# A minibinder against high-potential iron-sulfur protein

The surface that this binder covered on high-potential iron-sulfur protein, from Pseudomonadota, consisted of a helical patch and several neighboring loops. The helix presented alanine, threonine and methionine side chains, while the loops offered isoleucine, proline and valine alongside backbone groups available for hydrogen bonding. The binder, a miniprotein of 86 residues, met this surface with its first and fourth helices.

Target sequence: MTQITRRTFVGVSAATIGTALIARVSHAQEIVSNDNATAVAMGYVADHTTVDTAKWTKKAAPGGENQKCTSCSIYQRLDDDYGLCPIFVGKRVHANGWCNGWVA

Starting binder sequence: SFRDKRLDILRPFADALIKVVLKFNAEPVMEAAEEAERLLKEGTDEEFLDALEELVERVESNDVPPAIREIGENARYLLRIVRAAQ

Co-folded model of the target and the binder:
Amino acid sequence: MTQITRRTFVGVSAATIGTALIARVSHAQEIVSNDNATAVAMGYVADHTTVDTAKWTKKAAPGGENQKCTSCSIYQRLDDDYGLCPIFVGKRVHANGWCNGWVA
Amino acid sequence: SFRDKRLDILRPFADALIKVVLKFNAEPVMEAAEEAERLLKEGTDEEFLDALEELVERVESNDVPPAIREIGENARYLLRIVRAAQ
């Protein structure tokens, strides 16, 4: 009764769903692409030291060298390499990245 | 205040949306984008927020290029965050 249901549930429903859910969360949170429309419009780069400061005057200003995702007040850290940002809904951004949405 | 800091997030994003609308000559939303641009520079925060809301509503209600569609969806999300800060 519960053994067959548990095995079937675990093998097909619980374990498969659990594994798919974990894998789906891991794969569903893709890293923002450089050609993403929001990324292009906001000047997103994965490495804040590569920002074109002639174009992005916020980054050119005094203290701009400290502007990166990890120093941004809306960044939510996930790990050492990536985090979440409400500007890029449903995607991860690089911890060392930058975009014109940066706020102290 | 929370509202002031959240507006600081919203202003550069709104500027980006406006620029993309103007770049693509997205005719159904051009008037709203031009008004939002004016108020971003010259208006009060409330005038700017009202104009941005109108722009986003027009993006949602019209056929627009895919880039504008995507940026508009993100703008709607950010507007919700700003309003929830009250």

All structures and effects described here were computed with a structure prediction model, and real binding may differ.

On binder helix 1, K5 initially formed a hydrogen bond to the backbone of target A104, and I9 lay against target I74 and V103. Farther along, P12 met target N100, F13 rested on target T38, M42 and I87, and A16 touched target A41. On binder helix 4, E70 hydrogen-bonded to target N36, I71 covered target A37 and T38, and N74 hydrogen-bonded to target T38 and the backbone of target I87. Binder Y77 and L78 sat against the loop around target P86.

Each round made one or two replacements in the current lead, the best design up to that point, and was judged against it.

## 1. I9→Y and E70→N

The pairing of I9→Y in helix 1 with E70→N in helix 4 was strongly disfavored by the calculation. Binder I9 had made nonpolar contact with target I74 and V103, while E70 had bonded to target N36 and leaned on target A37. The variant could not be placed reliably on the target. Tyrosine may have been too bulky, or asparagine too short to keep the hydrogen bond, but the two effects could not be separated.

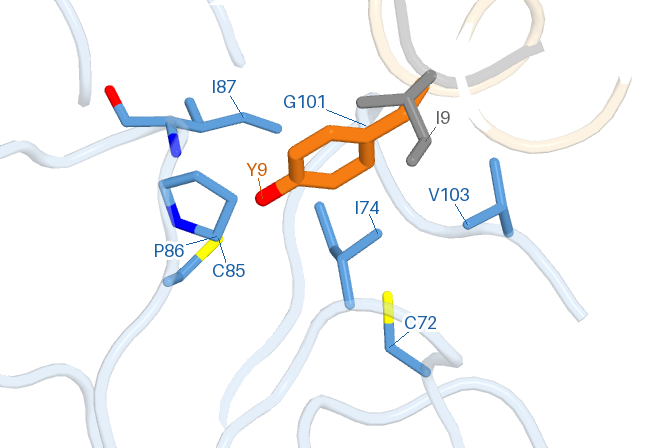
I9→Y laid onto the earlier pose near target I74, I87 and V103, with the old side chain in gray, the new one in orange and target residues in blue. Throughout, dashed lines are the polar contacts of just the one model drawn; the text follows the consensus of the predictions, so the two can differ.

## 2. I71→H

I71→H, in helix 4, was expected to reduce affinity greatly. The isoleucine had covered target A37 and T38, and with histidine no dependable binding arrangement emerged. The methyl groups of this target patch probably suited an aliphatic partner better than a polar ring.

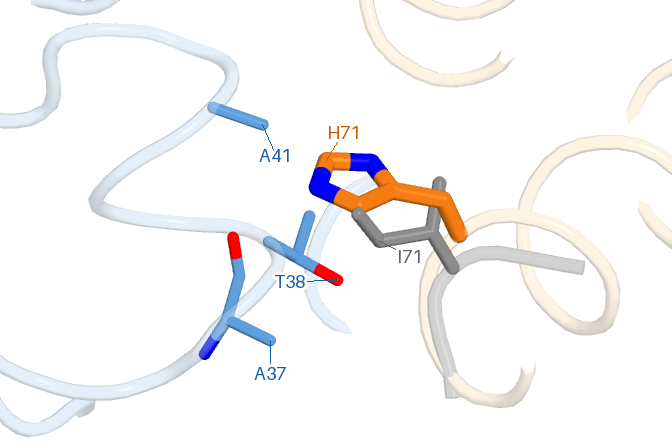
I71→H laid onto the earlier pose beside target A37, T38 and A41.

## 3. L78→H

The calculation disfavored L78→H, and the starting design remained the current lead. From helix 4, the leucine had rested against target P86 and I87, whereas the variant's position on the target was uncertain. A plausible explanation was that these hydrocarbon side chains could not compensate histidine for the water it would shed on binding.

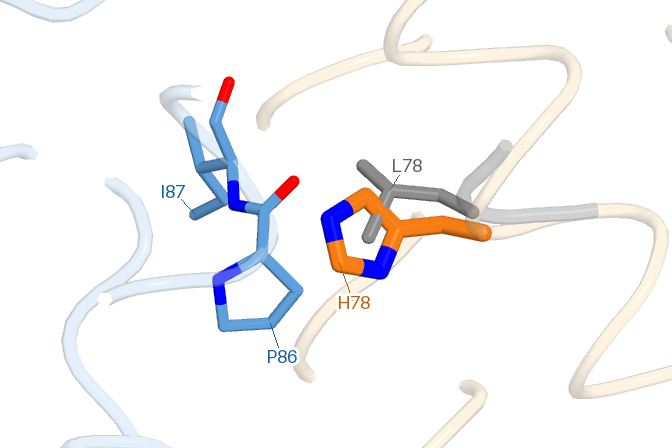
L78→H laid onto the earlier pose next to target P86 and I87.

## 4. D15→T

D15→T, in helix 1, was expected to enhance affinity, and the variant became the current lead. Neither aspartate nor threonine made a persistent contact with the target, so the contacts did not explain the gain. Removing a negative charge may have acted indirectly.

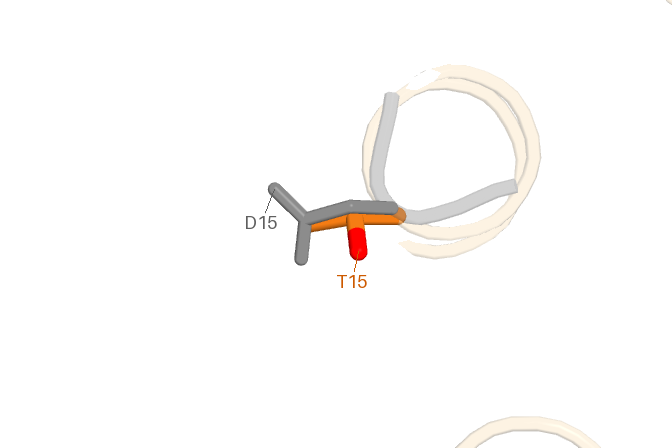
D15→T on the binder, with no target residue near enough to be drawn.

## 5. P12→N and E70→A

Together, P12→N and E70→A were expected to reduce affinity sharply. In the current lead, binder P12 only grazed target M42, K58, N100 and G101, while E70 held its hydrogen bond to target N36 and its contact with target A37. The variant gave no trustworthy model of the complex. An alanine side chain cannot make that bond, which made position 70 a reasonable suspect, although the new asparagine could also have contributed.

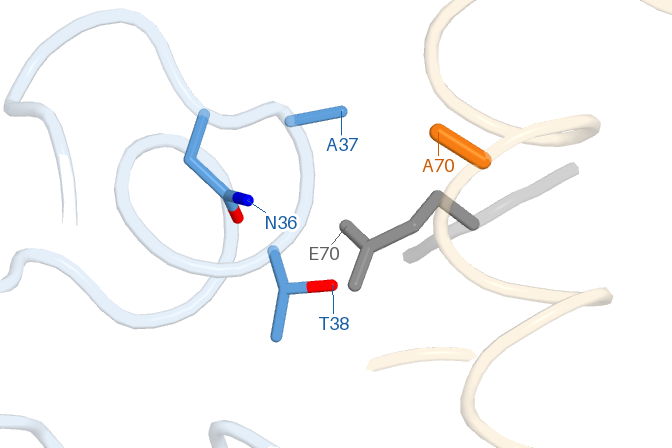
E70→A beside target N36, A37 and T38.

## 6. Y77→R

Y77→R, in helix 4, was heavily disfavored by the calculation. Tyrosine had spanned target P86 and V89, and arginine kept only the contact with V89. That difference alone need not have caused so large a penalty. More likely, a flexible, positively charged side chain was poorly matched to this nonpolar stretch of loop.

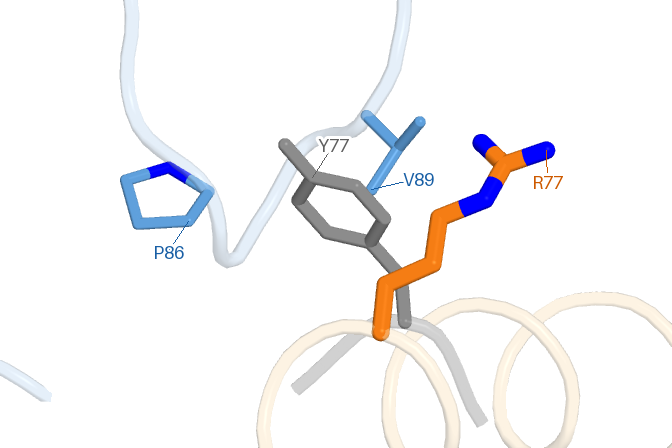
Y77→R with target P86 and V89.

## 7. D8→E and I9→A

The adjacent helix 1 replacements D8→E and I9→A were expected to enhance affinity greatly, and both entered the current lead. Glutamate settled against target V103, which aspartate had only brushed. Alanine gave up the isoleucine's close contact with target I74 and V103, and lightly touched those residues along with target I87 and G101.

The rest of the interface adjusted. Binder K5 gained contact with target S73, P12 with target N100, and N74 with target I87. At the same time, N74 lost its hydrogen bond to the backbone of target I87, and binder L78 drew away from that residue. A smaller side chain at position 9 may have let the helix seat more comfortably, but this round alone could not assign the credit.

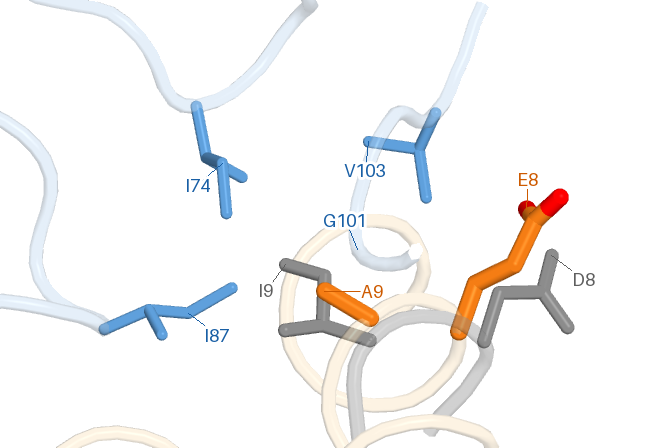
I9→A and D8→E near target I74, I87, G101 and V103.

## 8. F13→L

The calculation favored F13→L, which was carried forward with E8, A9 and T15. Phenylalanine had touched target T38, M42 and I87, and leucine retained the methionine and isoleucine as partners. Along helix 1, binder K5 now reached target V103, R6 met target I74, and P12 met target M42. On helix 4, N74 no longer pressed against target V89, nor I81 against target P86. Leucine appeared to preserve the hydrophobic match while giving the rest of helix 1 room to engage.

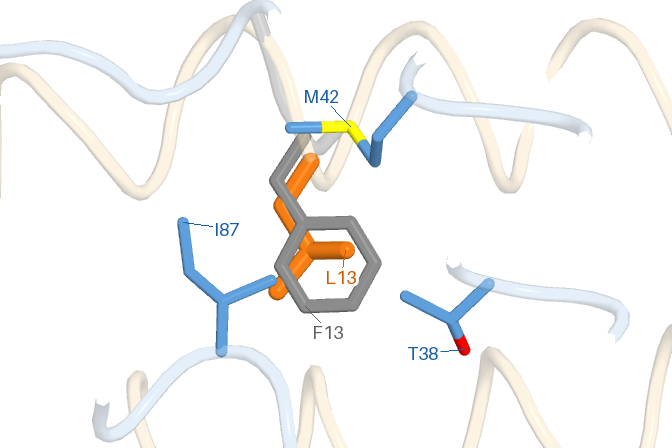
F13→L among target T38, M42 and I87.

## 9. F2→M

Predicted affinity was essentially unchanged by F2→M, and the replacement was not kept. Near the start of helix 1, phenylalanine had made no lasting contact with the target. Methionine skimmed target S73 and I74, while binder R6 lost its contact with the latter. This exchange at the rim of the interface seemed to matter little.

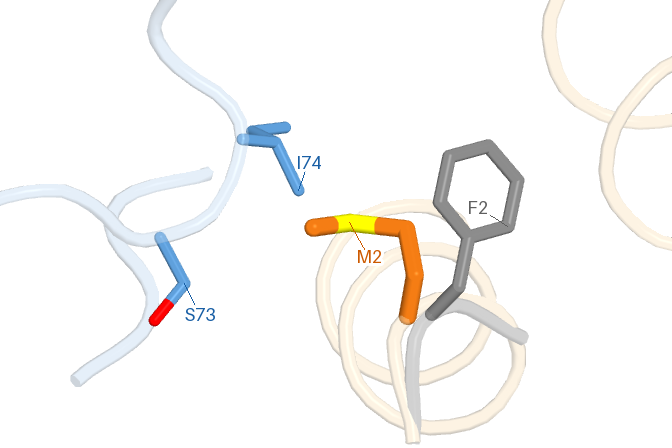
F2→M near target S73 and I74.

## 10. N25→G and I81→L

The combination of N25→G and I81→L was neither favored nor disfavored by the calculation, so the current lead stood. Position 25, in a binder loop, had no regular target partner before or after. On helix 4, leucine lay more fully against target P86 than isoleucine had, but the contact between binder R6 and target I74 disappeared. The effects may have been small or may have canceled.

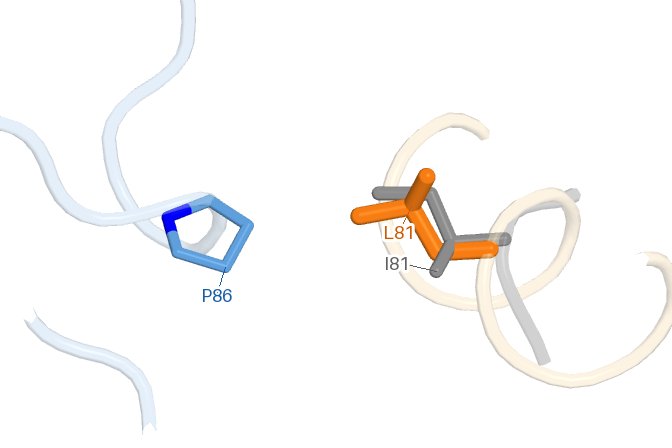
I81→L beside target P86.

## 11. Y77→I

Y77→I left the expected affinity about where it was and was not adopted. Isoleucine kept the tyrosine's contact with target V89 and gave up the one with target P86. Arginine had shown the same pattern in round 6 with a far poorer result. The comparison suggested that the aromatic ring was dispensable and that arginine's charge or shape had been the difficulty.

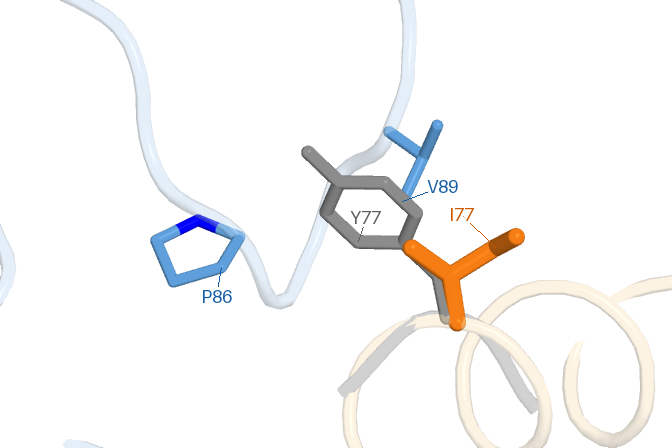
Y77→I with target P86 and V89.

## 12. I71→S and N74→Q

A large reduction in affinity was expected from I71→S combined with N74→Q. Serine only grazed target T38, where isoleucine had covered both A37 and T38. In the current lead, binder N74 lay against target I87 and hydrogen-bonded to target T38 and to the backbone at I87 and V89. Glutamine bonded to and rested on T38 but made neither backbone bond. Binder E70 also lost its close fit against target N36 and A37.

The variant thus gave up nonpolar coverage and polar contacts together, and either loss could have been responsible. Glutamine carries the same amide as asparagine, but its extra methylene probably put that group out of register with the target loop.

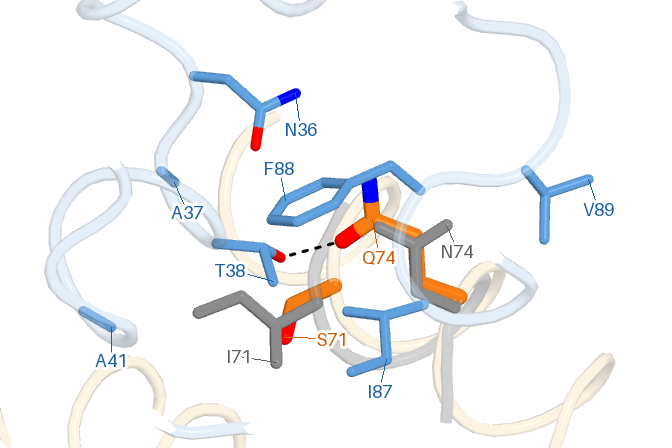
N74→Q and I71→S near target A37, T38, I87 and V89.

## 13. R6→H and P12→L

The calculation was indifferent to R6→H with P12→L, and neither was retained. Histidine preserved the arginine's contact with target I74. Leucine lay against target G101, whereas proline had met target M42 and N100. Removing a proline can relieve strain in a helix, but no net benefit appeared for this pair.

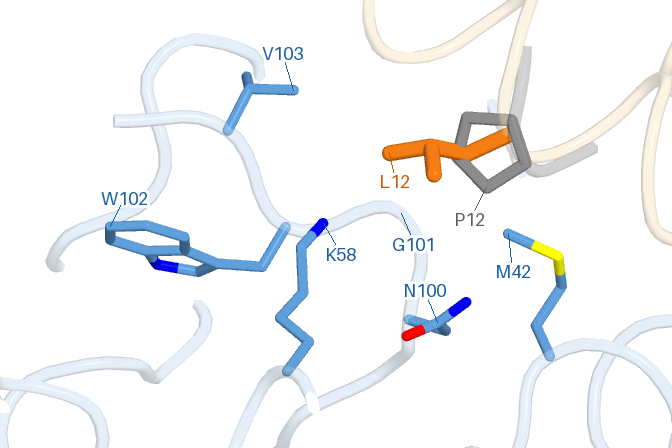
P12→L near target M42, N100 and G101.

## 14. E8→D

E8→D restored the starting residue with no appreciable change in predicted affinity, and the current lead kept glutamate. Both side chains rested against target V103, although binder P12 lost contact with target M42 in the variant. Because this reversed one replacement from round 7 at little cost, I9→A was the likelier source of that gain, with the caveat that L13 was now present too.

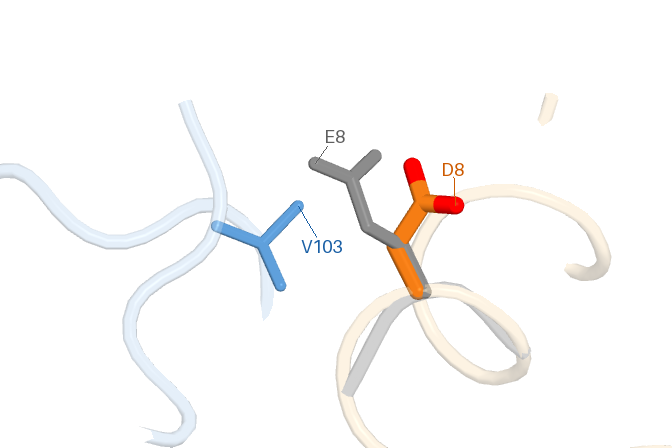
E8→D beside target V103.

## 15. A16→K and Y77→H

With A16→K and Y77→H, the expected affinity stayed level, and the pair was set aside. Lysine maintained the contact with target A41 and extended to target W56, while histidine spanned target P86 and V89 as tyrosine had. Elsewhere, binder N74 fitted more closely against target T38, and P12 lost its contact with target N100. Histidine, disfavored at binder positions 71 and 78, seemed acceptable at 77, perhaps because its ring could lie on the loop with its polar edge in water.

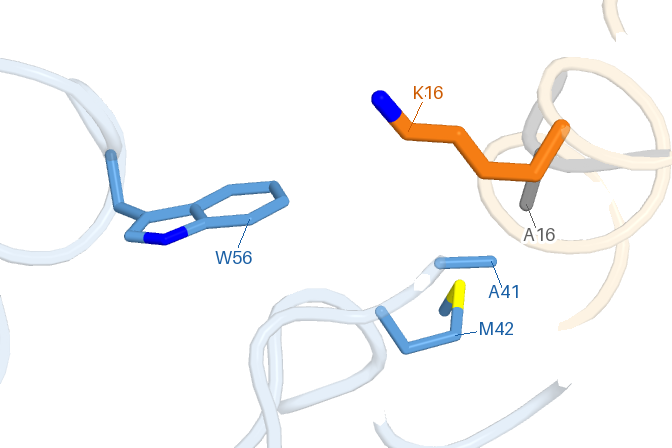
A16→K with target A41, M42 and W56.

## 16. I71→V

I71→V made no clear difference to the calculation and did not displace the current lead. Valine covered target A37 and T38 just as isoleucine did. Both are nonpolar and branched at the beta carbon, and those shared features apparently mattered more than isoleucine's additional length.

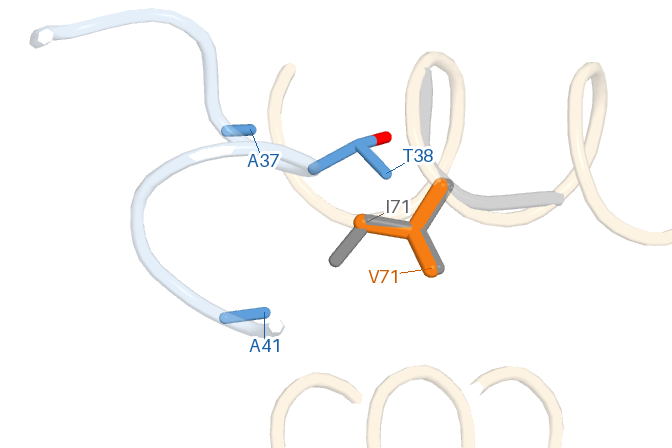
I71→V beside target A37, T38 and A41.

## 17. A16→V

No real shift in affinity was expected from A16→V, so alanine stayed. The larger valine touched target M42 as well as A41, but binder L13 lost its own contact with that methionine, and P12 parted from target N100. The added bulk seemed to redistribute contacts along helix 1 without improving the overall fit.

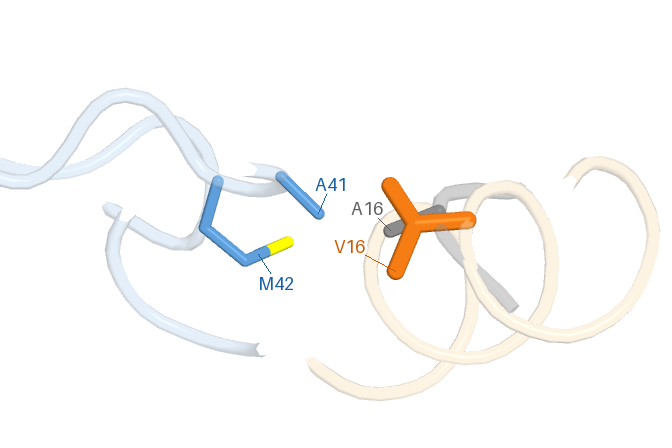
A16→V next to target A41 and M42.

## 18. I71→E

The calculation strongly disfavored I71→E. Glutamate found no stable partner in place of target A37 and T38, and the binder shifted on the target. Binder K5 moved from target V103 to I74, R6 moved from target I74 to P86, A9 settled on target G101, and L13 lost target I87. Burying a carboxylate against the helical patch was probably too costly, and the consequences extended from helix 4 to helix 1.

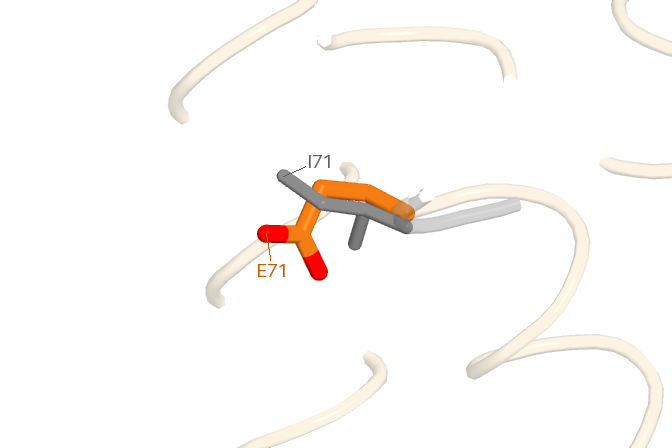
I71→E with the old binder laid onto the new pose and no target residue close enough to be drawn.

## 19. P12→F

P12→F was expected to leave affinity much the same and was not carried forward. Phenylalanine kept the proline's contact with target N100, lost target M42, and reached target K58 and G101. Together with round 13, this suggested that the site could accommodate larger nonpolar side chains without rewarding them.

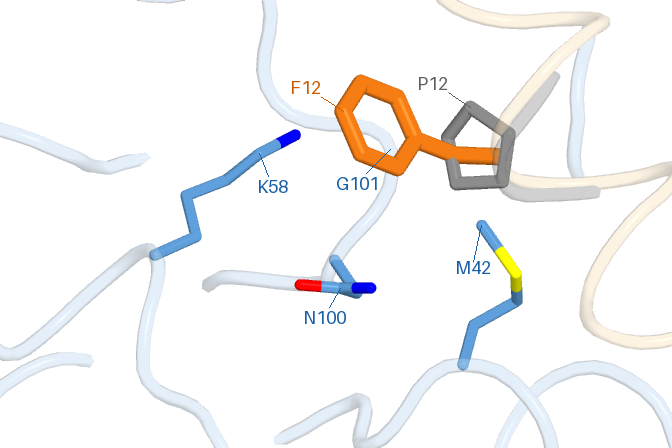
P12→F among target M42, K58, N100 and G101.

## The final design and the preferences of the target

The best design overall was the lead established in round 8, carrying D8→E, I9→A, F13→L and D15→T. The calculation favored it strongly over the starting binder, and its interface was predicted with confidence.

Final binder sequence: SFRDKRLEALRPLATALIKVVLKFNAEPVMEAAEEAERLLKEGTDEEFLDALEELVERVESNDVPPAIREIGENARYLLRIVRAAQ

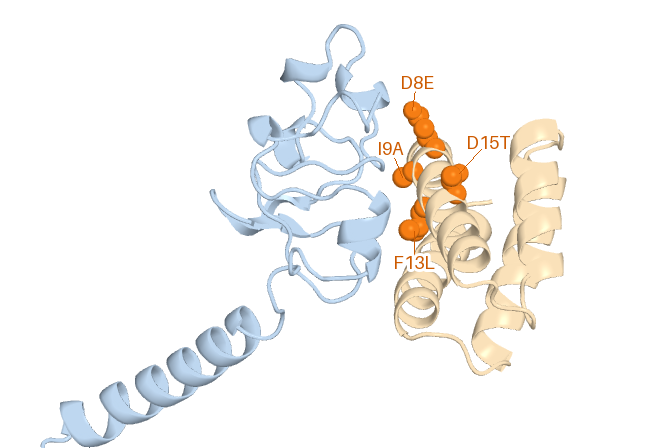
The whole final complex, with the target in pale blue, the binder in pale orange and the side chains that differ from the start as orange spheres.

On binder helix 1, the predictions favored nonpolar side chains of modest size: leucine at position 13 against target M42 and I87 and, by inference, alanine at position 9 near target I74 and V103. Binder K5 supplied a hydrogen bond to the backbone of target A104, though it was never varied. Threonine was preferred to aspartate at position 15 for reasons the contacts did not reveal. Positions 2, 6, 8, 12 and 16 each accepted at least one alternative without net gain.

On binder helix 4, the clearest predicted preference was for isoleucine or valine at position 71, over target A37 and T38. Position 77 accepted tyrosine, isoleucine or, in a paired replacement, histidine against target V89, and position 78 favored leucine over histidine beside target P86. The favored designs also retained E70, bonded to target N36, and N74, which bridged target T38 and the loop backbone at I87 and V89, although neither was tested alone.

The predictions argued against histidine or glutamate at binder position 71, arginine at 77 and histidine at 78, and more tentatively against bulk at 9 or disturbing the hydrogen bonds at 70 and 74. Overall, they favored compact hydrophobic side chains over the target's nonpolar patches, with polar groups of suitable length to reach its hydrogen-bonding sites.